# Designing a minibinder for glutaconyl-CoA decarboxylase subunit gamma

The target, glutaconyl-CoA decarboxylase subunit gamma: MSDSYKVKVNDSFEFDIEKEHAVQLDAVTIETNKFHVLHQETPYLAEIVSANFNQKKYTVKVNNNSYTVAIADNLDLLIKEMGFEVGLAKQINAIKAPMPGLILEISVVVGQTVKENEPLLILEAMKMENSFQSPRDGVIKSIAVSKGDAVDKGQLLIEFE

The starting binder: MSEEEMELLLEYQKFFDEFGVKYNWVYDEDGRLRIIPDEKSPGARRLKLAIWKAILVFELENQ

Predicted structure:
């Protein structure tokens, strides 16, 4: 039996969160609805700005950012794949273009050992520079594009061994 | 993938950009395009903390 929560942030963005992670927060109450939280050795100030128990909807401020979080115990969320999912990045053996665009920069070479989040390339798409970081540790097997190439949606860019 | 699905993914990208969440675009084993947040980015840590705190308040109210 899965023990996770489905939440909707800012009325639109769905995430799937494991219950065990939520109960492990190291938080100290400072004032009513204000908490000092230590997470991965980084301090945060969290404030419950509003709470609507009947709607299961909470506005939480973390430092200078506010989020409206709705908890959906019994709702069927449409897009589960866009949440924080454990292990998906480990399954990735290829980086493909998510949309048509122009290769502005390639930061790696064939045979290079990369770590998770190491820069791989920059794709200009939707009038923005989209930086692609490595989704996992690995070794670059091949690079199918060059700086200045126009690429199509789904076109192979980089393979891992 | 439909245009509506792509528009939704682009809304997630805009949200991630607004809140400082870094992410990767990936194709899964079924060939579906996904946008995956980098859980170690500062924006993702703040987002996850906000979600966890809301869940903890919800859990305390249901005890």
């Amino acid at each position: 039996m899965s023990d996770s929560y489905k939440v909707k942030v800012n009325d639109s963005f769905e995430f799937d969160i494991e219950k065990e992670h939520a109960v492990q927060l190291d938080a100290v109450t400072i004032e009513t609805n204000k908490f000092h939280v230590l997470h991965q050795e980084t301090p945060y100030l969290a404030e419950i700005v509003s709470a609507n128990f009947n709607q299961k909807k909470y506005t939480v401020k973390v430092n200078n950012n506010s989020y409206t979080v709705a908890i959906a115990d019994n709702l069927d969320l449409l897009i589960k794949e866009m949440g924080f999912e454990v292990g998906l990045a480990k399954q990735i053996n290829a980086i493909k273009a998510p949309m048509p665009g122009l290769i502005l920069e390639i930061s790696v070479v064939v045979g290079q050992t990369v770590k998770e989040n190491e820069p791989l390339l920059i794709l200009e798409a939707m009038k923005m520079e989209n930086s692609f970081q490595s989704p996992r540790d690995g070794v670059i097997k091949s690079i199918a594009v060059s700086k200045g190439d126009a690429v199509d949606k789904g076109q192979l860019l980089i393979e891992f061994e | 993938m439909s245009e509506e699905e792509m528009e939704l993914l682009l809304e997630y990208q805009k949200f991630f950009d607004e809140f400082g969440v870094k992410y990767n675009w990936v194709y899964d084993e079924d060939g579906r395009l996904r946008i995956i947040p980098d859980e170690k980015s500062p924006g993702a840590r703040r987002l996850k903390l906000a979600i966890w705190k809301a869940i903890l308040v919800f859990e305390l109210e249901n005890q």

All structures and binding outcomes here are computer predictions, not measurements.

## Packing along the binder's helices

In the binder's first helix, Tyr12 rests against target Phe13 and hydrogen-bonds to the backbone of target Glu14. What is the predicted verdict on Y12L? Strongly detrimental. The variant has no reliable placement on the target, so the starting design remains the running best. Leucine lacks both the ring and the hydroxyl, and either loss could matter.

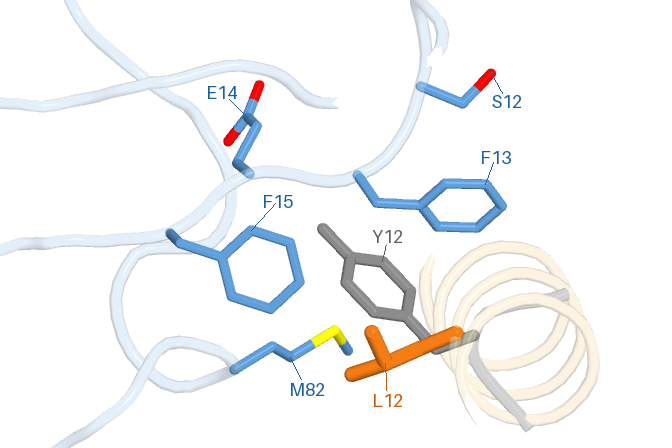
Y12L overlaid on the earlier pose, with the old side chain gray, the new one orange, and target residues including Phe13 and Glu14 blue. Each close-up shows one of several predicted models, with close polar atoms joined by dashes; some don't hold up in repeat predictions, and the text doesn't count them.

Binder Ile55, in the second helix, nestles among target Tyr5, Val7, Ile17, Ala22 and Ile71. Does I55M make predicted binding tighter, looser or the same? Much looser, with no dependable bound arrangement. Methionine is also hydrophobic, so its longer, unbranched shape may be the difficulty.

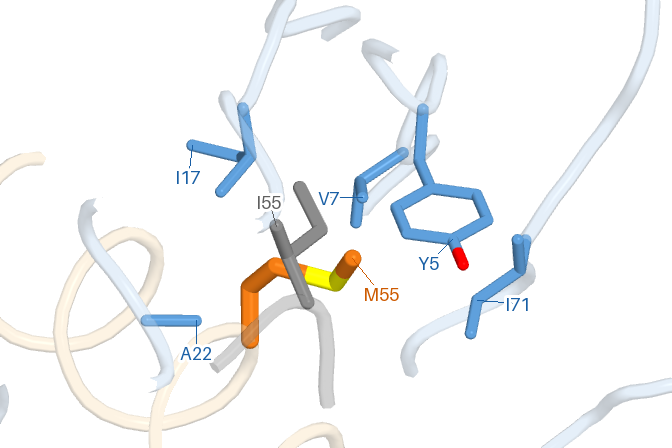
I55M among target Tyr5, Val7, Ile17, Ala22 and Ile71.

Y12F+D17M+E29D alters binder Tyr12 along with Asp17 and Glu29, which only graze target Met128 and Gln91, respectively. Does it reduce predicted affinity? Yes, greatly, and the new contacts are uncertain. Phenylalanine keeps the ring, which casts suspicion on the missing hydroxyl, but this trial does not isolate it.

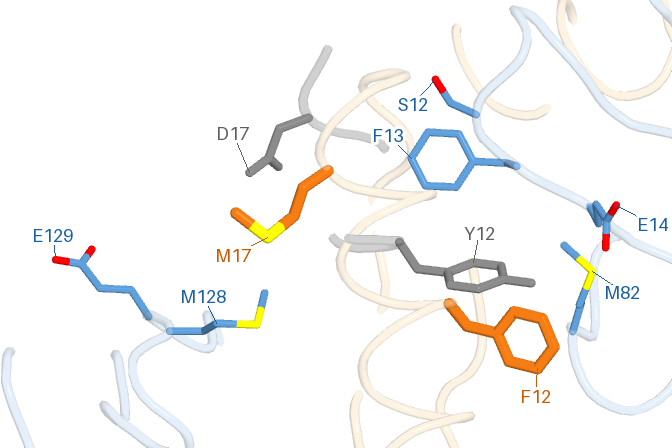
Y12F and D17M with target Phe13, Glu14, Met82 and Met128.

Binder Gln13 hydrogen-bonds to target Asn130, while binder Phe16 and Glu61 lean on target Phe15 and Phe53, respectively. How is Q13V+F16L+E61D expected to fare? Very poorly, with no convincing complex. Every substitution shortens a side chain, possibly leaving its partner out of reach.

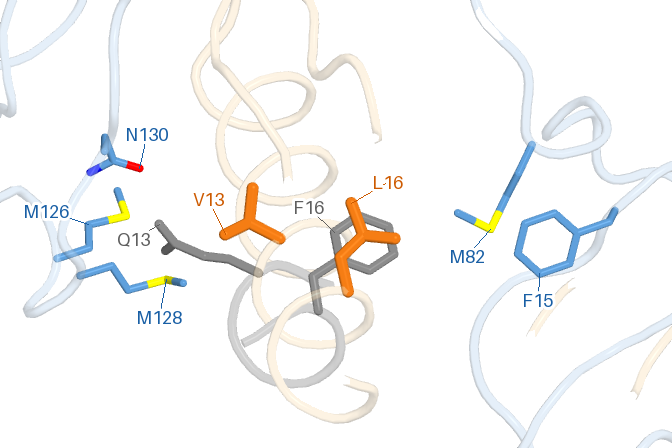
Q13V and F16L with target Phe15, Met128 and Asn130.

## Around target His39, Tyr67 and Phe13

Binder Trp52 lies against target His21, Ala22, Leu25 and His39. E29D+W52F+E61L replaces it, along with the binder glutamates near target Gln91 and Phe53. Is modelled binding tighter, looser or unchanged? Far looser, and the binder's position is unresolved. A smaller ring may cover the tryptophan's patch poorly, though the other substitutions could contribute.

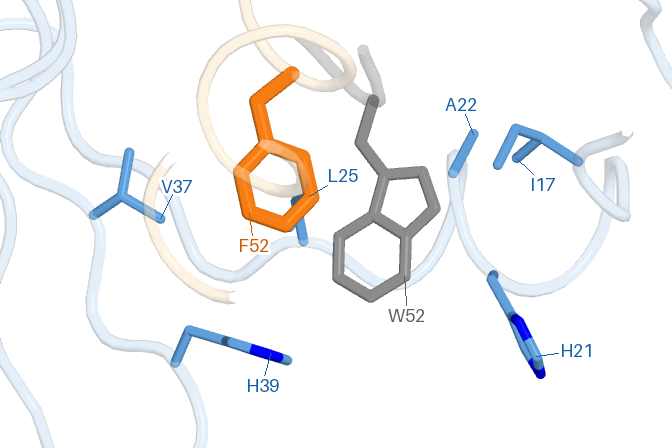
W52F superimposed on the earlier pose, beside target His21, Ala22, Leu25 and His39.

Binder Gly43, early in the second helix, just brushes target Tyr67. Does G43I lower the expected affinity? Yes, sharply, leaving no trustworthy pose. Glycine has no side chain, so a bulky, branched replacement plausibly crowds its surroundings or strains the backbone.

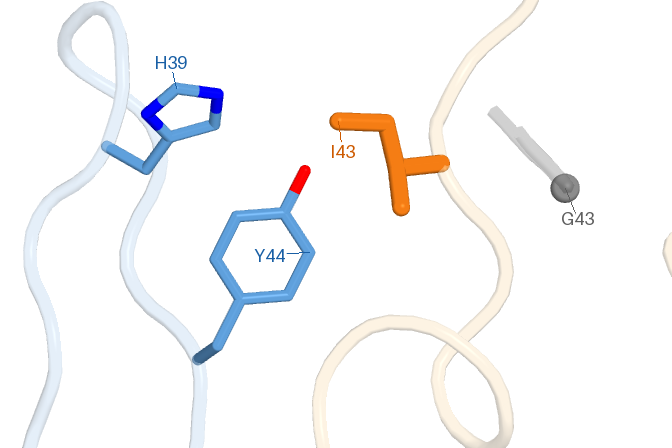
G43I laid over the earlier pose, near target His39 and Tyr44.

Y12R replaces the binder tyrosine that meets target Phe13 and Glu14. What is the computed verdict? Highly detrimental, without a credible docking arrangement. Arginine can donate hydrogen bonds, but its flexible, charged chain probably cannot reproduce the fit of a hydroxyl-bearing ring.

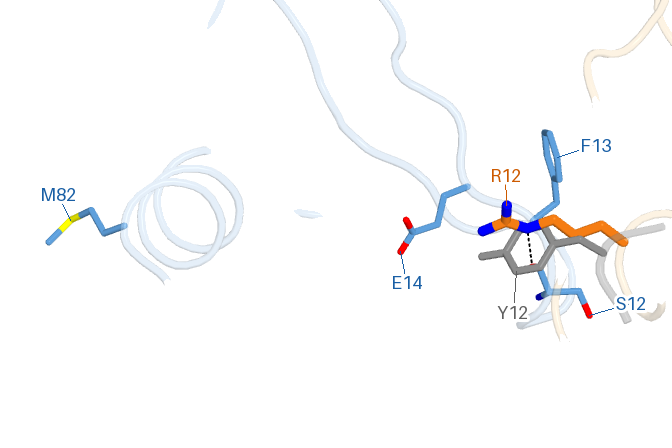
Y12R beside target Ser12, Phe13, Glu14 and Met82.

## The first helix's aromatic face and the contacts beyond it

Binder Phe15 sits against target Val9, Phe13 and Phe15. Binder Leu33 meets target Pro98, and binder Glu39 meets target Phe84. Should F15L+L33P+E39K tighten, loosen or preserve predicted binding? It loosens it greatly, and no clear pose emerges. Proline may disrupt the binder's second strand and leucine may underfill the aromatic site, but the effects cannot be separated.

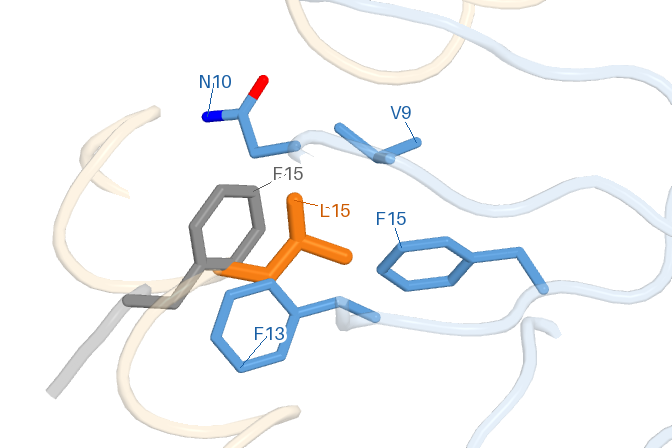
F15L overlaid on the earlier pose, with target Val9, Asn10, Phe13 and Phe15.

Binder Phe16 touches the side chain of target Phe15. Does F16Y reduce predicted affinity? No, it raises it, and this variant becomes the running best. Tyr16 keeps that contact. Elsewhere, binder Asn24 loses its hydrogen bond to the backbone of target Gln133, and binder Arg34 parts from target Leu88. The hydroxyl might suit a partly exposed site, but the contacts do not explain the gain.

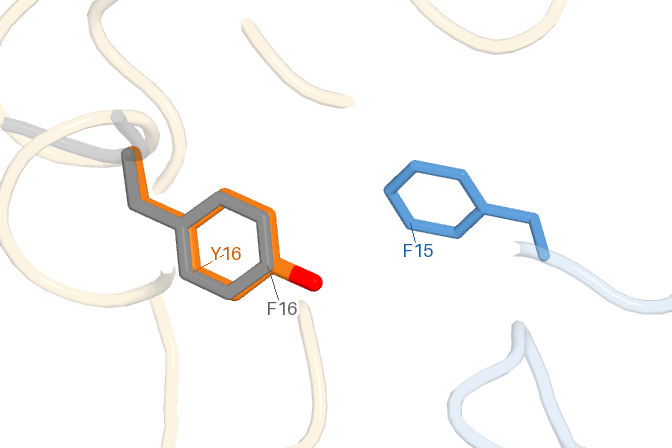
F16Y next to target Phe15.

Binder Arg46 lies along target Tyr44 and Val62 and hydrogen-bonds to target Asn65. Binder Leu56 now has no consistent partner, while binder Val57 meets target Ile48, Phe53 and Tyr58. What is the predicted effect of adding R46I+L56R+V57E? Severely detrimental, with the binding geometry uncertain. Isoleucine cannot supply arginine's hydrogen bond, and glutamate brings charge to a hydrophobic patch; either could be responsible.

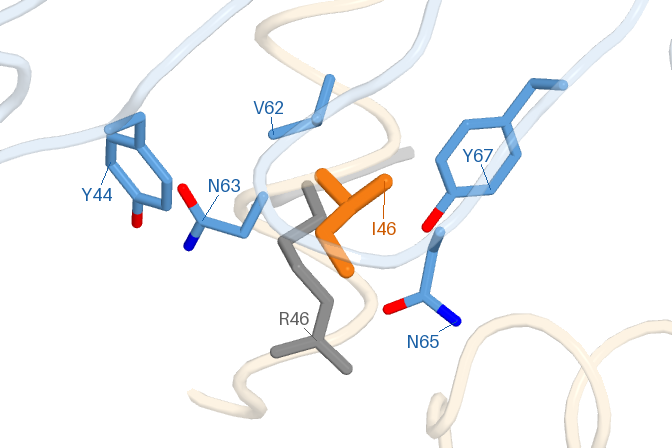
R46I placed on the earlier pose, with target Tyr44, Val62 and Asn65.

In the running best, binder Tyr12 also reaches target Met82. Binder Phe19 rests on target Asn65 and Tyr67, and binder Ala50 on target Val60 and Tyr67. Is computed binding tighter, looser or the same with Y12I+F19L+A50F? Much looser, with no reliable complex. The first helix loses aromatic surface, while the second gains a ring where perhaps only a small residue fits.

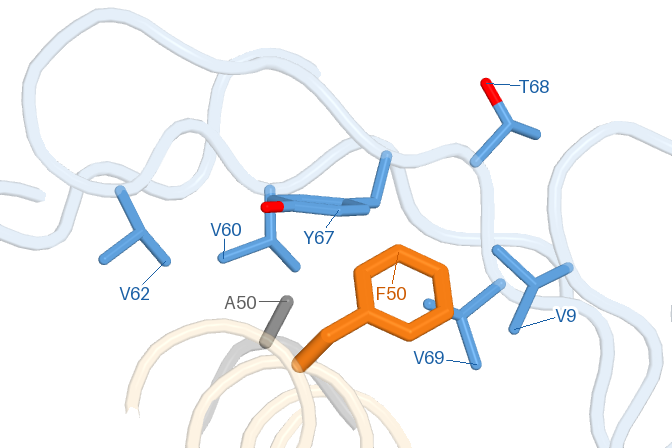
A50F superimposed on the earlier pose, among target Val60, Val62, Tyr67 and Val69.

Binder Asn24 touches target Pro135, and binder Asp38 hydrogen-bonds to target Asn117 near the like charge of target Glu116. Does Y12W+N24F+D38S, which changes both along with binder Tyr12, weaken predicted affinity? Yes, drastically, and the new contacts cannot be trusted. Any relief of repulsion may be outweighed by oversized rings or a lost hydrogen bond.

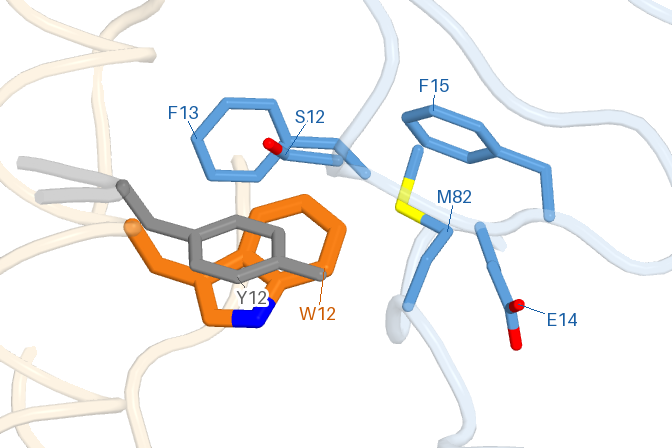
Y12W with target Phe13, Glu14, Phe15 and Met82.

## Polar and aromatic positions on both helices

Binder Glu11 skims target Phe13. Binder Lys53 stretches across target Phe35, Ile48 and Val60, and binder Phe58 sits among target Tyr5, Lys56, Tyr58 and Ile71. What verdict does the prediction give E11I+K53E+F58V? Strongly detrimental, with no well-defined placement. Shorter side chains at binder positions 53 and 58 probably sacrifice packing, and the charge reversal may add to the cost.

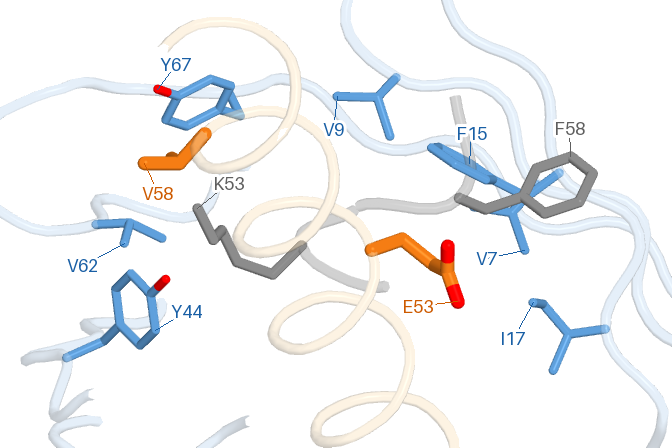
K53E and F58V, shown with target residues including Val7, Phe15, Tyr44 and Tyr67.

E11K+F19Y+L56R changes binder Glu11 at the edge of target Phe13, binder Phe19 against target Asn65 and Tyr67, and the unpartnered binder Leu56. Is predicted binding tighter, looser or the same? Tighter, and all three substitutions join F16Y in the running best.

Binder Tyr19 retains the ring's contacts and adds hydrogen bonds to target Asn10 and the backbone of target Ser66. Binder Lys11 settles against target Phe13, while binder Arg56 still lacks a lasting contact. Binder Lys48 and Trp52 also pick up target Val23. The hydrogen bonds are an attractive explanation, but no variant isolates them. Since L56R is tolerated here, its earlier companions R46I and V57E look the likelier causes of that loss.

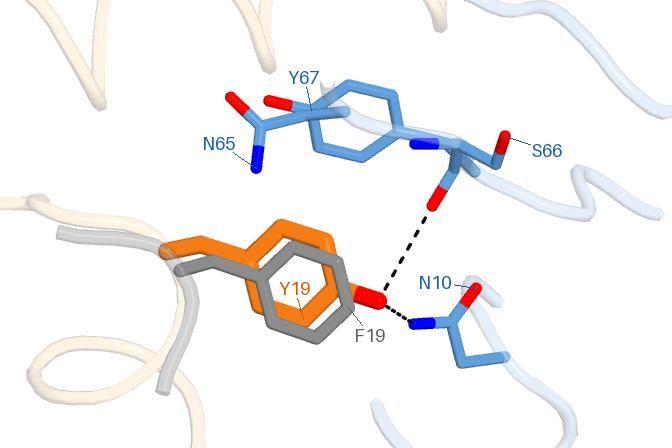
F19Y with target Asn10, Asn65, Ser66 and Tyr67.

Binder Lys53 now contacts target Leu25, Phe35, Ile48 and Val60. Does K53M reduce modelled affinity? Yes, by a large margin. Met53 keeps only Leu25 and Phe35, and the binder shifts, rearranging its first helix's contacts around target Leu78, Met99, Met126 and Met128. Lysine's reach and charged tip may help set the pose, so hydrophobic neighbours alone do not justify a hydrophobic replacement.

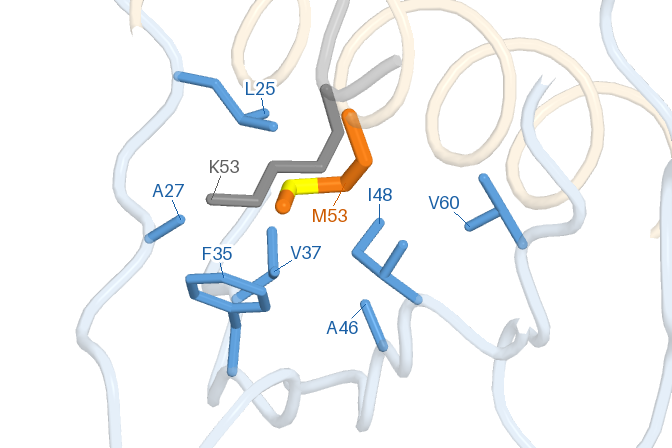
K53M among target Leu25, Phe35, Ile48 and Val60.

Binder Phe58 is still surrounded by target Tyr5, Lys56, Tyr58 and Ile71. What is the predicted verdict on F58Y? About neutral, so it is not carried forward. The tyrosine keeps the same partners, although binder Leu8 loses target Leu78 and binder Glu39 loses its hydrogen bond to the backbone of target Glu85. The ring seems to do the work here, with the hydroxyl finding no target partner.

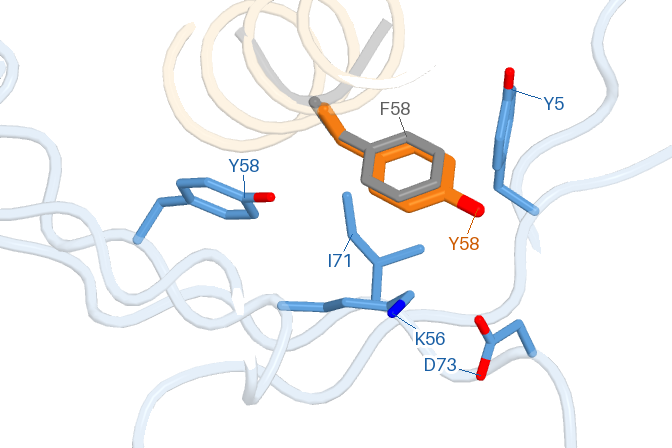
F58Y with target Tyr5, Lys56, Tyr58 and Ile71.

Binder Gln13 still hydrogen-bonds to target Asn130. Is binding expected to be tighter, looser or the same with Q13M? Looser, so the running best stands. Met13 trades that bond for contact with target Met128. Binder Trp25 gains target Asn130, but binder Leu8, Tyr12 and Asn24 lose target Leu78, Met82 and Pro135, respectively. The new packing apparently fails to repay these losses.

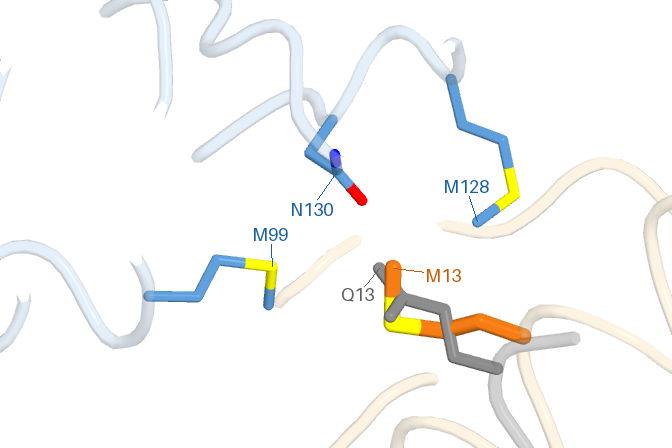
Q13M near target Met99, Met128 and Asn130.

## The whole interface

The overall best design, E11K+F16Y+F19Y+L56R, is predicted to bind far better than the start: MSEEEMELLLKYQKFYDEYGVKYNWVYDEDGRLRIIPDEKSPGARRLKLAIWKAIRVFELENQ

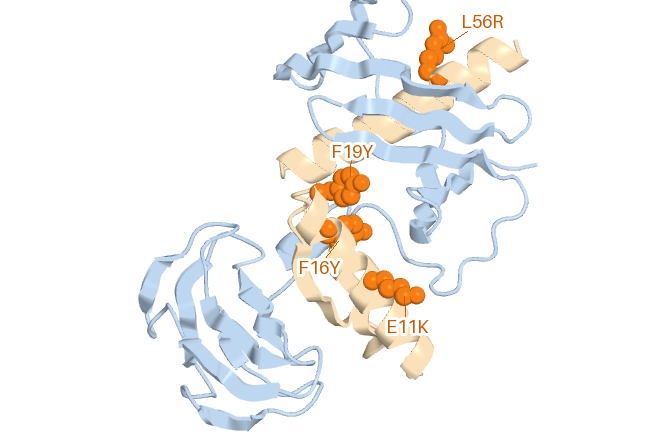
The final complex, with the target pale blue, the binder pale orange and the side chains that differ from the start as orange spheres.

On the binder's first helix, the predictions favor an aromatic face with well-placed polar groups. Tyr12 meets target Phe13 and Glu14, and every variant replacing it fares far worse, although only leucine and arginine are tested alone. Binder Phe15 covers target Val9 and Phe13. Tyrosine is preferred to phenylalanine at position 16, and hydrogen-bonding glutamine to methionine at 13. Binder Tyr19 adds hydrogen bonds, but its benefit is seen only together with Lys11 and Arg56.

On the second helix, the predictions favor close shape matching: glycine over isoleucine at 43, lysine at 53 and isoleucine at 55 over methionine, and either phenylalanine or tyrosine at 58. Combined substitutions give weaker support for keeping binder Arg46, Ala50, Trp52 and Val57. Between the helices, binder Trp25 and Tyr27 cover the region around target Pro98, though neither is tested.

The predictions argue against shrinking contact rings, adding bulk at small interface residues, and trading polar side chains for hydrophobic ones merely to gain packing. They favor keeping an established ring in place and, at suitable first-helix positions, giving it a hydroxyl.